Scientist: The target is FhuC from Pseudomonadota, the ATP-binding protein of an iron(III)-hydroxamate importer, and the binder is a 71-residue minibinder.

Target sequence: MKADRPVLRLDHVRFRHGRRTVLHDLSFAIHAGELTALLGPNGAGKTTLLRLMLGLVQPDTGRVWLDGRPMADWSRREVARRIAYVPQGHVPLFPYTVRDIVGMGRLAETPFAPSLRATDCSAVEHAMAELAITRLAGRPYTDLSGGERQAVLLARALAQGARTLILDEPETGLDHGQKQRLYALLRRLAEQGHAVVATTHDPFQAARVFDRAVLLRDGRIVGDGPAETVLCADMVDRLYAPHGQTAI

Starting binder: SLKEKLKEKLKSHGLENKVEKLKGLYFLVNNPKSKNPLPYVVVRYDPKTGEFRPKIEVFEEQAEELVKESQ

Predicted starting complex, target first:
Amino acid sequence: MKADRPVLRLDHVRFRHGRRTVLHDLSFAIHAGELTALLGPNGAGKTTLLRLMLGLVQPDTGRVWLDGRPMADWSRREVARRIAYVPQGHVPLFPYTVRDIVGMGRLAETPFAPSLRATDCSAVEHAMAELAITRLAGRPYTDLSGGERQAVLLARALAQGARTLILDEPETGLDHGQKQRLYALLRRLAEQGHAVVATTHDPFQAARVFDRAVLLRDGRIVGDGPAETVLCADMVDRLYAPHGQTAI
Amino acid sequence: SLKEKLKEKLKSHGLENKVEKLKGLYFLVNNPKSKNPLPYVVVRYDPKTGEFRPKIEVFEEQAEELVKESQ
């Protein structure tokens, strides 16, 4: 049996905003079929890590690899075929229908594409069916419940055709039932072979639902392993502990 | 101009947006109400209907690239 190859791999990555080092020496890998939670306090470097994983910025030192090839060697079109991003919260500027939003996934490769092709329309319909939102296709996105909105954003990511999904706090604003439905969808996607990464502030749910947890604090990984093991009380307490003392 | 027409349309809905001309009939519009990393939308003018149609939301890094490509 071949060793499992990561879809994304960061090797000893350093990243700076000006003179401030945000990520110090970060090594991290994402695998197909795995549902991974990324946890950490605000200011830990999660946003920067997501931008690196999406190929939007380059590390100052170290390397980012996508499917075994340096991230810098992929075109933006090629990255868009492989990785989709699901944002936290969405306040649309224009009155989009559900179909409009899902259709945006087909244009991620080429923003200047004149129109959707027949294969694009098929991909959009398939994505809506996969997430059981076909009946909502003509409705304004803003009329939907929080859970329905999340399903639409996931469908947009699926319509893109990417096998890696990166989600930013996808459960925020959802009630208990909506969260359970979201987690079941994410689990199903991982079982279908997608690599799924989600940021979250809920270590209890992460320990129950995710295969793996990666803990980020002050620009460093401080834990990485099976979610139920890594998210013990001591580790969670240390992860979110206030800055009460100087490391030196 | 189409840029000014778009600005007037957005302004008439109580919106004050930054608009940049891209290639052809395309424009880049910021979304000042968005907190996510996709704070820009590409829109296209449709000469048949006279409407501006939103096409895709993009990252700030992508928006910068699109503007450079259009100059």

What is the site like?

Colleague: It is mostly loops and helices. The target offers hydrophobic side chains such as Tyr85, Leu93, Phe94, Leu107 and Phe112, alongside positively charged Arg51, Arg76 and Arg156. All the structures and binding changes here are computed, not measured.

Scientist: Take serine in place of the binder's Asn36, methionine in place of Val41 and tyrosine in place of Glu57. Is that expected to enhance or reduce affinity?

Colleague: It is expected to reduce it, and the variant has no reliable pose. In the parent sequence, Asn36 hydrogen-bonds to the target's Gly89 backbone, Val41 grazes its Leu93 and Tyr96, and Glu57 bonds to its His90 and Arg156. Tyrosine cannot keep the salt bridge to that arginine, though any of the mutations could contribute.

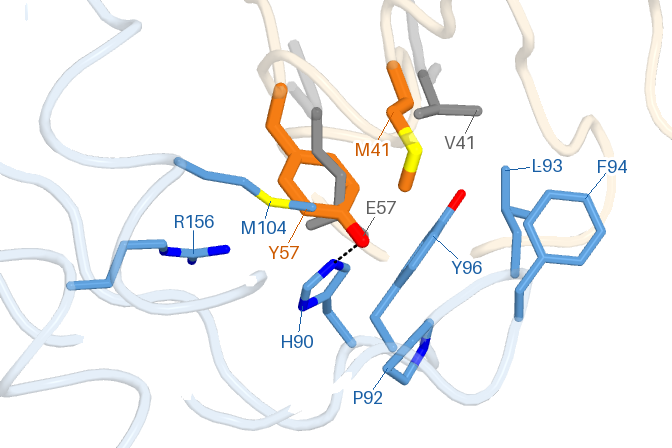
Tyrosine in place of Glu57 and methionine in place of Val41 near target His90, Leu93 and Arg156, with old side chains gray, new ones orange and target residues blue. Only one of the repeated predictions is pictured each time, with dashes for its possible hydrogen bonds; some don't hold up in repeat predictions, and the text doesn't count them.

Scientist: Would lysine in place of Pro54, phenylalanine in place of Gln62 and lysine in place of Glu69 mature affinity?

Colleague: No, predicted affinity erodes sharply, with no dependable pose. Pro54 normally rests on the target's Tyr96, Gln62 on its Arg76, and Glu69 just reaches its Phe112. Added positive charge may suit this arginine-bearing site poorly, but the effects cannot be separated.

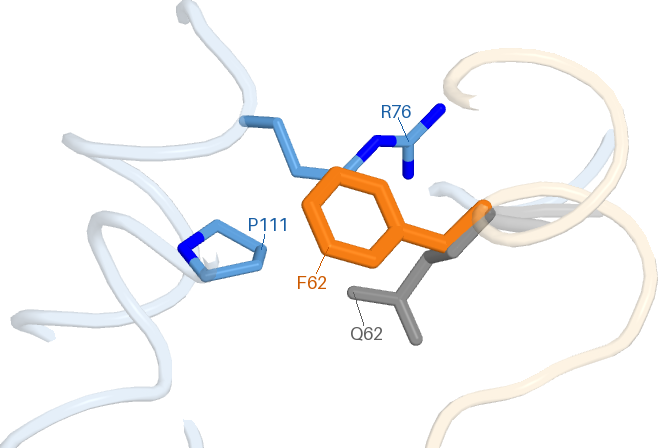
Phenylalanine in place of Gln62 near target Arg76 and Pro111, overlaid on the parent's pose.

Scientist: Does binding rise with phenylalanine in place of Tyr26?

Colleague: No, predicted binding stays about flat, so tyrosine remains. Removing the hydroxyl costs hydrogen bonds to the backbone of the target's Phe112 and Ala113, but the ring still lies against Phe112. Those bonds appear dispensable.

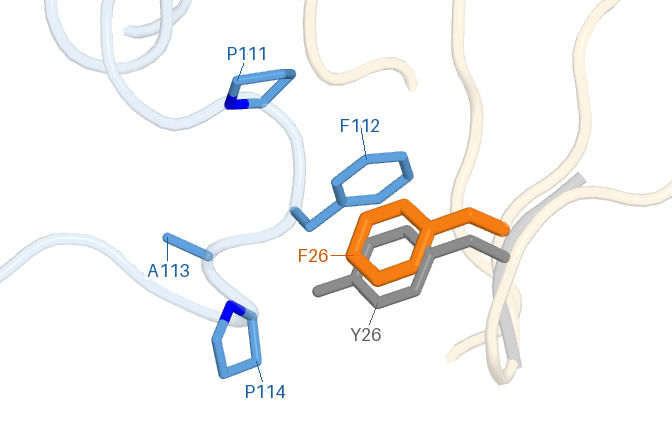
Phenylalanine in place of Tyr26 beside target Phe112 and Ala113.

Scientist: What is expected from valine in place of Ile56, asparagine in place of Gln62 and isoleucine in place of Glu65?

Colleague: A large drop in predicted affinity, with no trustworthy pose. Ile56 ordinarily fits against the target's Leu107, Ala108 and Pro111, while Gln62 touches its Arg76 and Glu65 forms a salt bridge there. Shortening two side chains and removing a charge could weaken both patches.

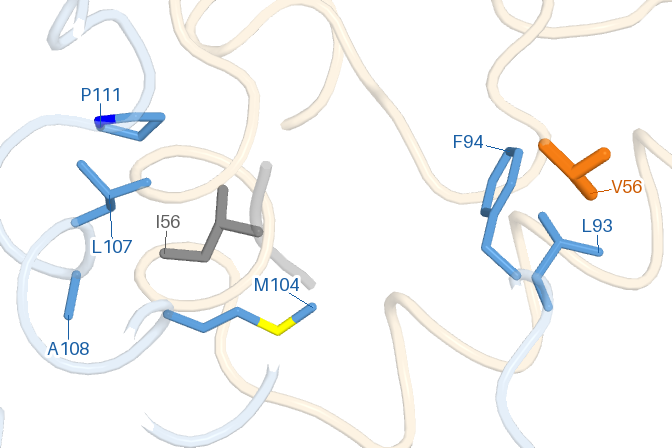
Valine in place of Ile56 near target Leu107, Ala108 and Pro111, overlaid on the parent's pose.

Scientist: Would phenylalanine in place of both Pro37 and Leu38, with glutamine in place of Glu57, count as affinity-maturing?

Colleague: No, modelled affinity erodes heavily, and the binder's placement is uncertain. The parent's Pro37 and Leu38 sit on the target's Tyr85, where two rings might be too bulky. Glutamine can still hydrogen-bond but lacks the charge to pair with the target's Arg156.

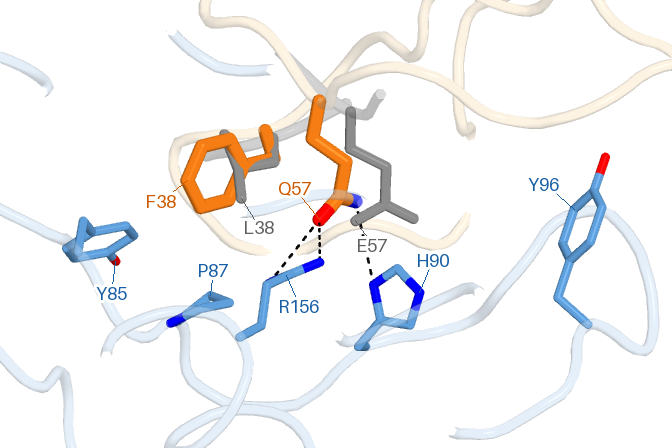
Glutamine in place of Glu57 and phenylalanine in place of Leu38 near target Tyr85, Pro87 and Arg156.

Scientist: Does binding rise with serine in place of Lys55, arginine in place of Glu57 and histidine in place of Leu66?

Colleague: No, it is predicted to fall steeply, without a convincing pose. Lys55 and Leu66 normally cover the target's Leu107 and Phe112, respectively, and their replacements offer less nonpolar surface. Arginine would also put a positive charge near the target's Arg156.

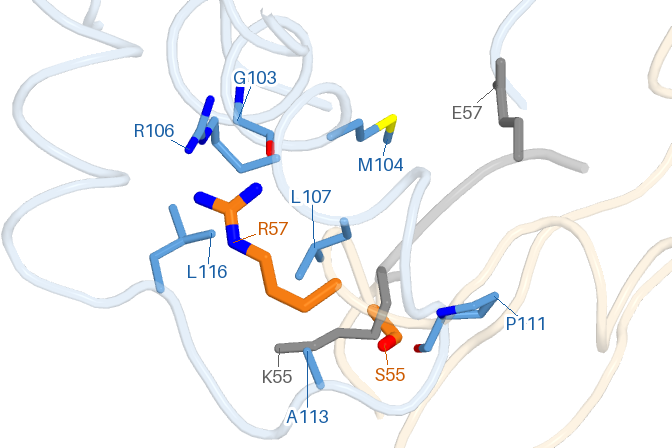
Arginine in place of Glu57 and serine in place of Lys55 near target Met104 and Leu107, overlaid on the parent's pose.

Scientist: Should lysine in place of Val29, glutamate in place of Lys33 and lysine in place of Glu57 enhance or reduce affinity?

Colleague: They are expected to reduce it greatly, again leaving the pose unresolved. Val29 contacts the target's Leu93, a poor neighbor for a new charge, and Lys33 contacts its Val91. Every replacement of Glu57 so far accompanies a predicted loss, which suggests its acid matters, although other mutations always come with it.

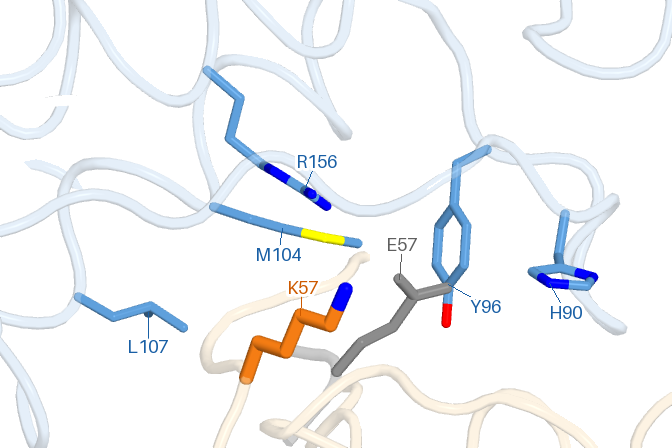
Lysine in place of Glu57 near target His90, Tyr96 and Arg156.

Scientist: Would lysine in place of Glu61, by itself, mature affinity?

Colleague: No, it erodes predicted affinity. Glutamate forms a salt bridge with the target's Arg51 and touches its Leu56, whereas lysine holds no lasting contact. The binder's Phe59 also leaves the target's Leu54 and Tyr85. Reversing the charge probably loosens this whole edge.

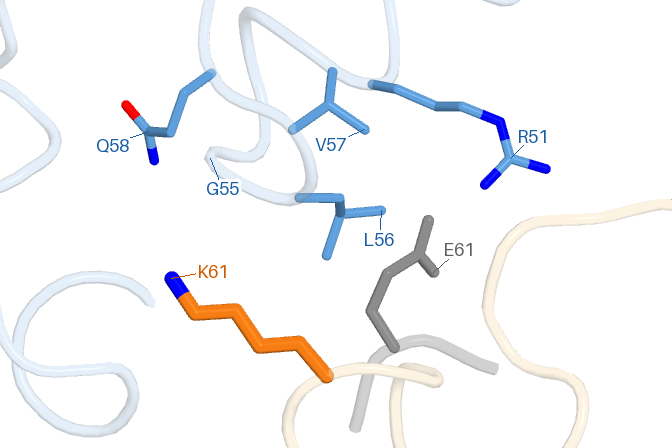
Lysine in place of Glu61 near target Arg51 and Leu56.

Scientist: Does binding rise with methionine in place of Leu38?

Colleague: No, it stays roughly level in the prediction, and leucine is kept. Methionine gives up the target's Pro87 but still meets its Tyr85, so a flexible hydrophobic chain of similar size seems adequate.

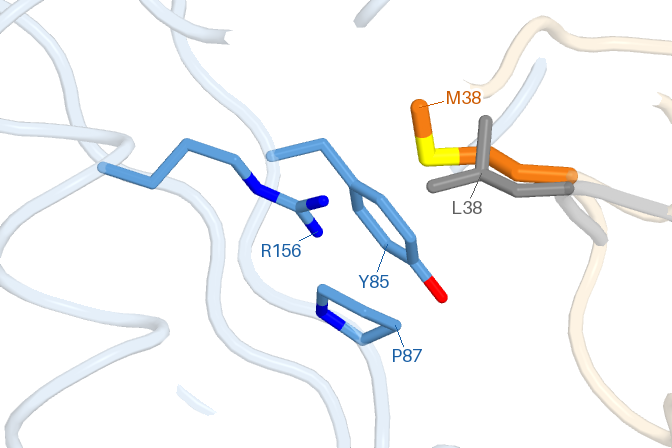
Methionine in place of Leu38 beside target Tyr85 and Pro87.

Scientist: Which way is affinity expected to go with lysine in place of Leu15, glycine in place of Pro37 and methionine in place of Lys55?

Colleague: It is expected to improve, and this becomes the parent sequence. Residue 15 only skims the target around Leu93 before and after, and Gly37 gives up proline's contact with the target's Tyr85. Met55 meets the target's Leu107 as lysine does, but without a charge, which may suit that hydrophobic neighbor. Elsewhere, the binder's His13 reaches the target's Phe94, and its Phe52 backbone hydrogen-bonds to the target's Tyr96. No single mutation can take the credit.

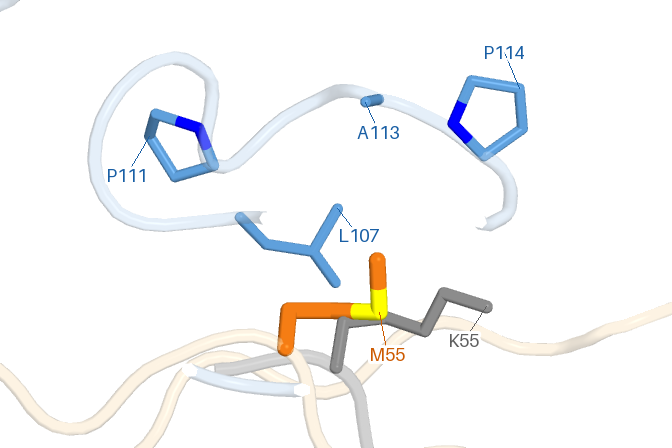
Methionine in place of Lys55 near target Leu107 and Pro114.

Scientist: Would isoleucine in place of the new Lys15 mature affinity?

Colleague: No, modelled affinity is essentially flat, so lysine stays. It brushes the target's Val91, Pro92 and Leu93, while isoleucine makes no persistent contact. Other binder residues trade places on the target's Phe94, with no apparent net benefit.

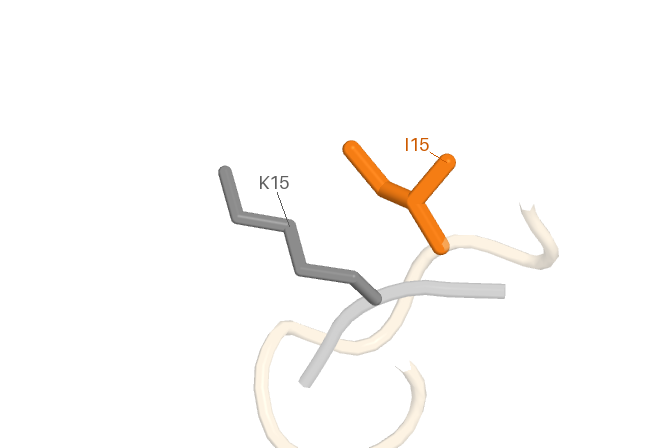
Isoleucine in place of Lys15, with the parent overlaid on the new pose and no target residue close enough to draw.

Scientist: Does binding rise with leucine in place of Phe59?

Colleague: Yes, predicted binding rises, and leucine is carried forward. It keeps the target's Leu56 and Tyr85 but loses its Leu54, so the local contacts don't explain the gain. The smaller side chain may let the binder settle differently: Val41 and Val43 take over from Leu6 and Lys9 against the target's Phe94. However, a similar shift brings no gain in the Ile15 variant.

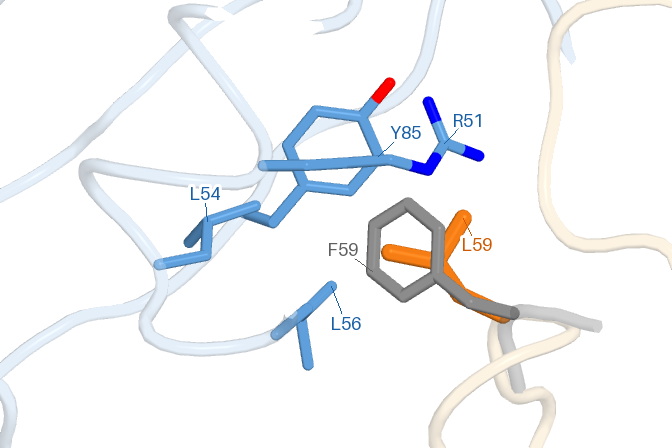
Leucine in place of Phe59 among target Leu54, Leu56 and Tyr85.

Scientist: Are aspartate in place of Asn31, isoleucine in place of Asn36 and tyrosine in place of Arg44 expected to help or hurt affinity?

Colleague: They are expected to hurt it badly, and no credible pose emerges. Asn31 hydrogen-bonds to the target's Val91 backbone, Asn36 lies lightly near its Gln88, and Arg44 rests on its Pro114. Aspartate lacks asparagine's side-chain hydrogen-bond donor, which is one possible cause.

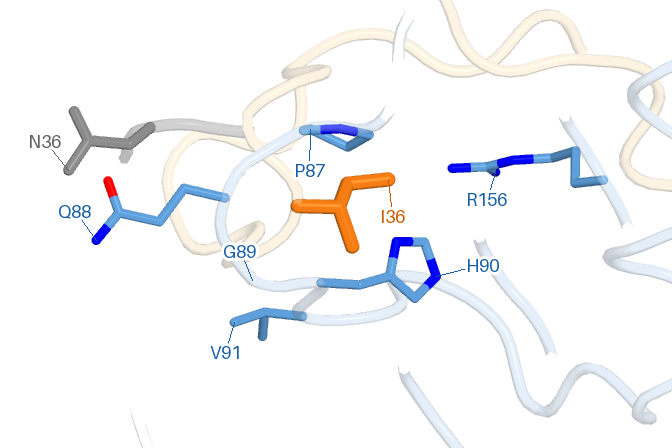
Isoleucine in place of Asn36 near target Gln88 and Gly89, overlaid on the parent's pose.

Scientist: Would methionine in place of Tyr26 be affinity-maturing?

Colleague: No, computed affinity erodes. Methionine still touches the target's Phe112 but loses the backbone hydrogen bonds, and the binder's Glu65 slips off the target's Arg76. Since phenylalanine loses the same bonds at little cost, the aromatic ring is probably what counts.

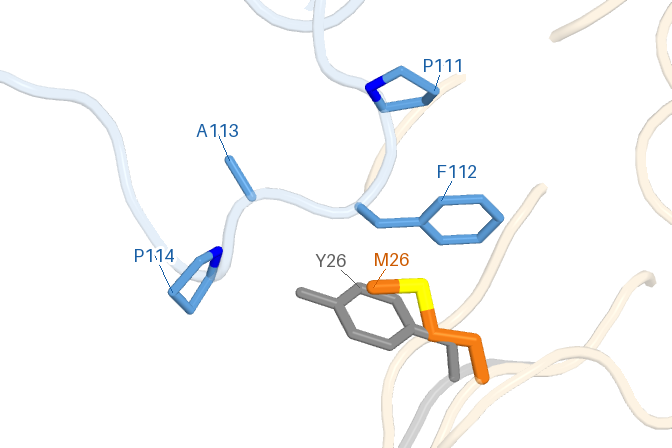
Methionine in place of Tyr26 beside target Phe112 and Ala113.

Scientist: Does binding rise with glutamate in place of His13, valine in place of Asn17 and phenylalanine in place of Tyr26?

Colleague: Yes, it rises in the prediction, giving a new parent sequence. Neither histidine nor glutamate at 13 holds a stable contact in this comparison, and Phe26 keeps the ring against the target's Phe112. Val17 nestles against the target's Leu93, which asparagine hardly reaches, and the binder's Ser34 gains the target's His90. Valine's hydrophobic contact is a plausible contributor, but no variant isolates it.

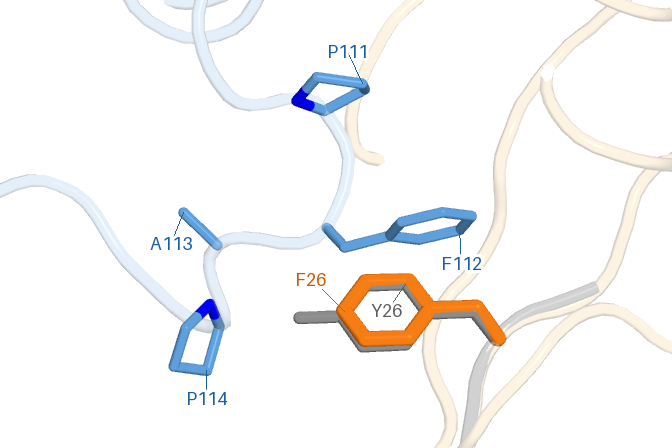
Phenylalanine in place of Tyr26 near target Pro111, Phe112 and Pro114.

Scientist: What is expected from glutamate in place of Asn36, with phenylalanine in place of both Leu38 and Leu59?

Colleague: Lower predicted affinity, so the parent stands. Asn36 touches the target's Gln88, whereas glutamate lands near its like-charged Asp168. Both rings add target contacts, Phe38 with Arg156 and Phe59 with Leu54 and Leu56, but the binder's Ser34 loses the target's His90. Repulsion could contribute, as could undoing the favorable leucine at 59.

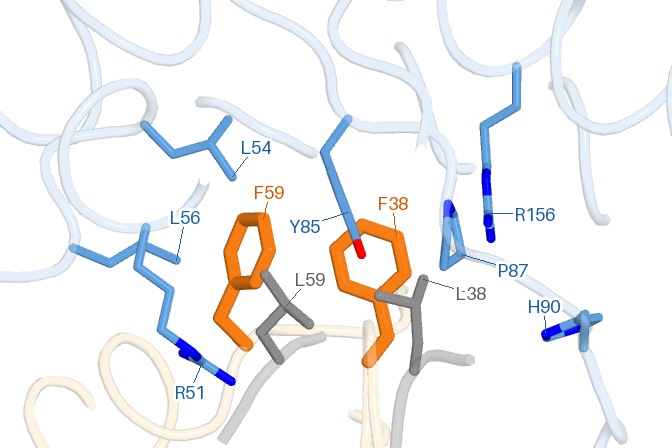
Phenylalanine in place of Leu38 and Leu59 near target Leu54, Tyr85 and Arg156.

Scientist: Which design is best overall?

Colleague: The one that adds Glu13, Lys15, Val17, Phe26, Gly37, Met55 and Leu59 to the starting binder. Its interface is modelled with confidence, and its predicted binding is far better than at the start.

Its sequence is: SLKEKLKEKLKSEGKEVKVEKLKGLFFLVNNPKSKNGLPYVVVRYDPKTGEFRPMIEVLEEQAEELVKESQ

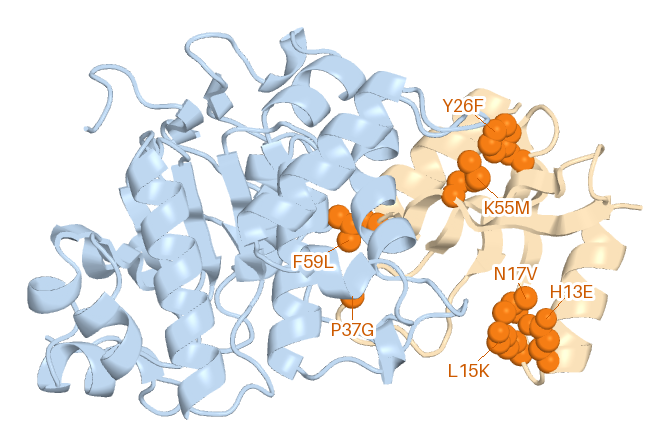
The whole complex, with the target pale blue, the binder pale orange and side chains that differ from the start as orange spheres.

Scientist: So what does this target want from a binder?

Colleague: The predictions favor hydrophobic coverage supported by well-placed acids. Binder Val17, Val29, Val41, Val43 and Pro54 cover the target's Leu93 and Phe94, while Met55 and Ile56 meet its Leu107. Position 26 favors an aromatic ring against the target's Phe112, with the hydroxyl optional. Beside the target's Tyr85, leucine or methionine serves at 38, and leucine is preferred to phenylalanine at 59.

Among the binder's polar residues, Glu61 pairs with the target's Arg51, Glu57 with its Arg156, and Asn31 with its Val91 backbone. Single mutations argue against lysine at 61 and methionine at 26. Combined mutations, less conclusively, argue against removing the acid at 57 or 65, putting a bulky ring at 38, or placing an acid at 36 near the target's Asp168.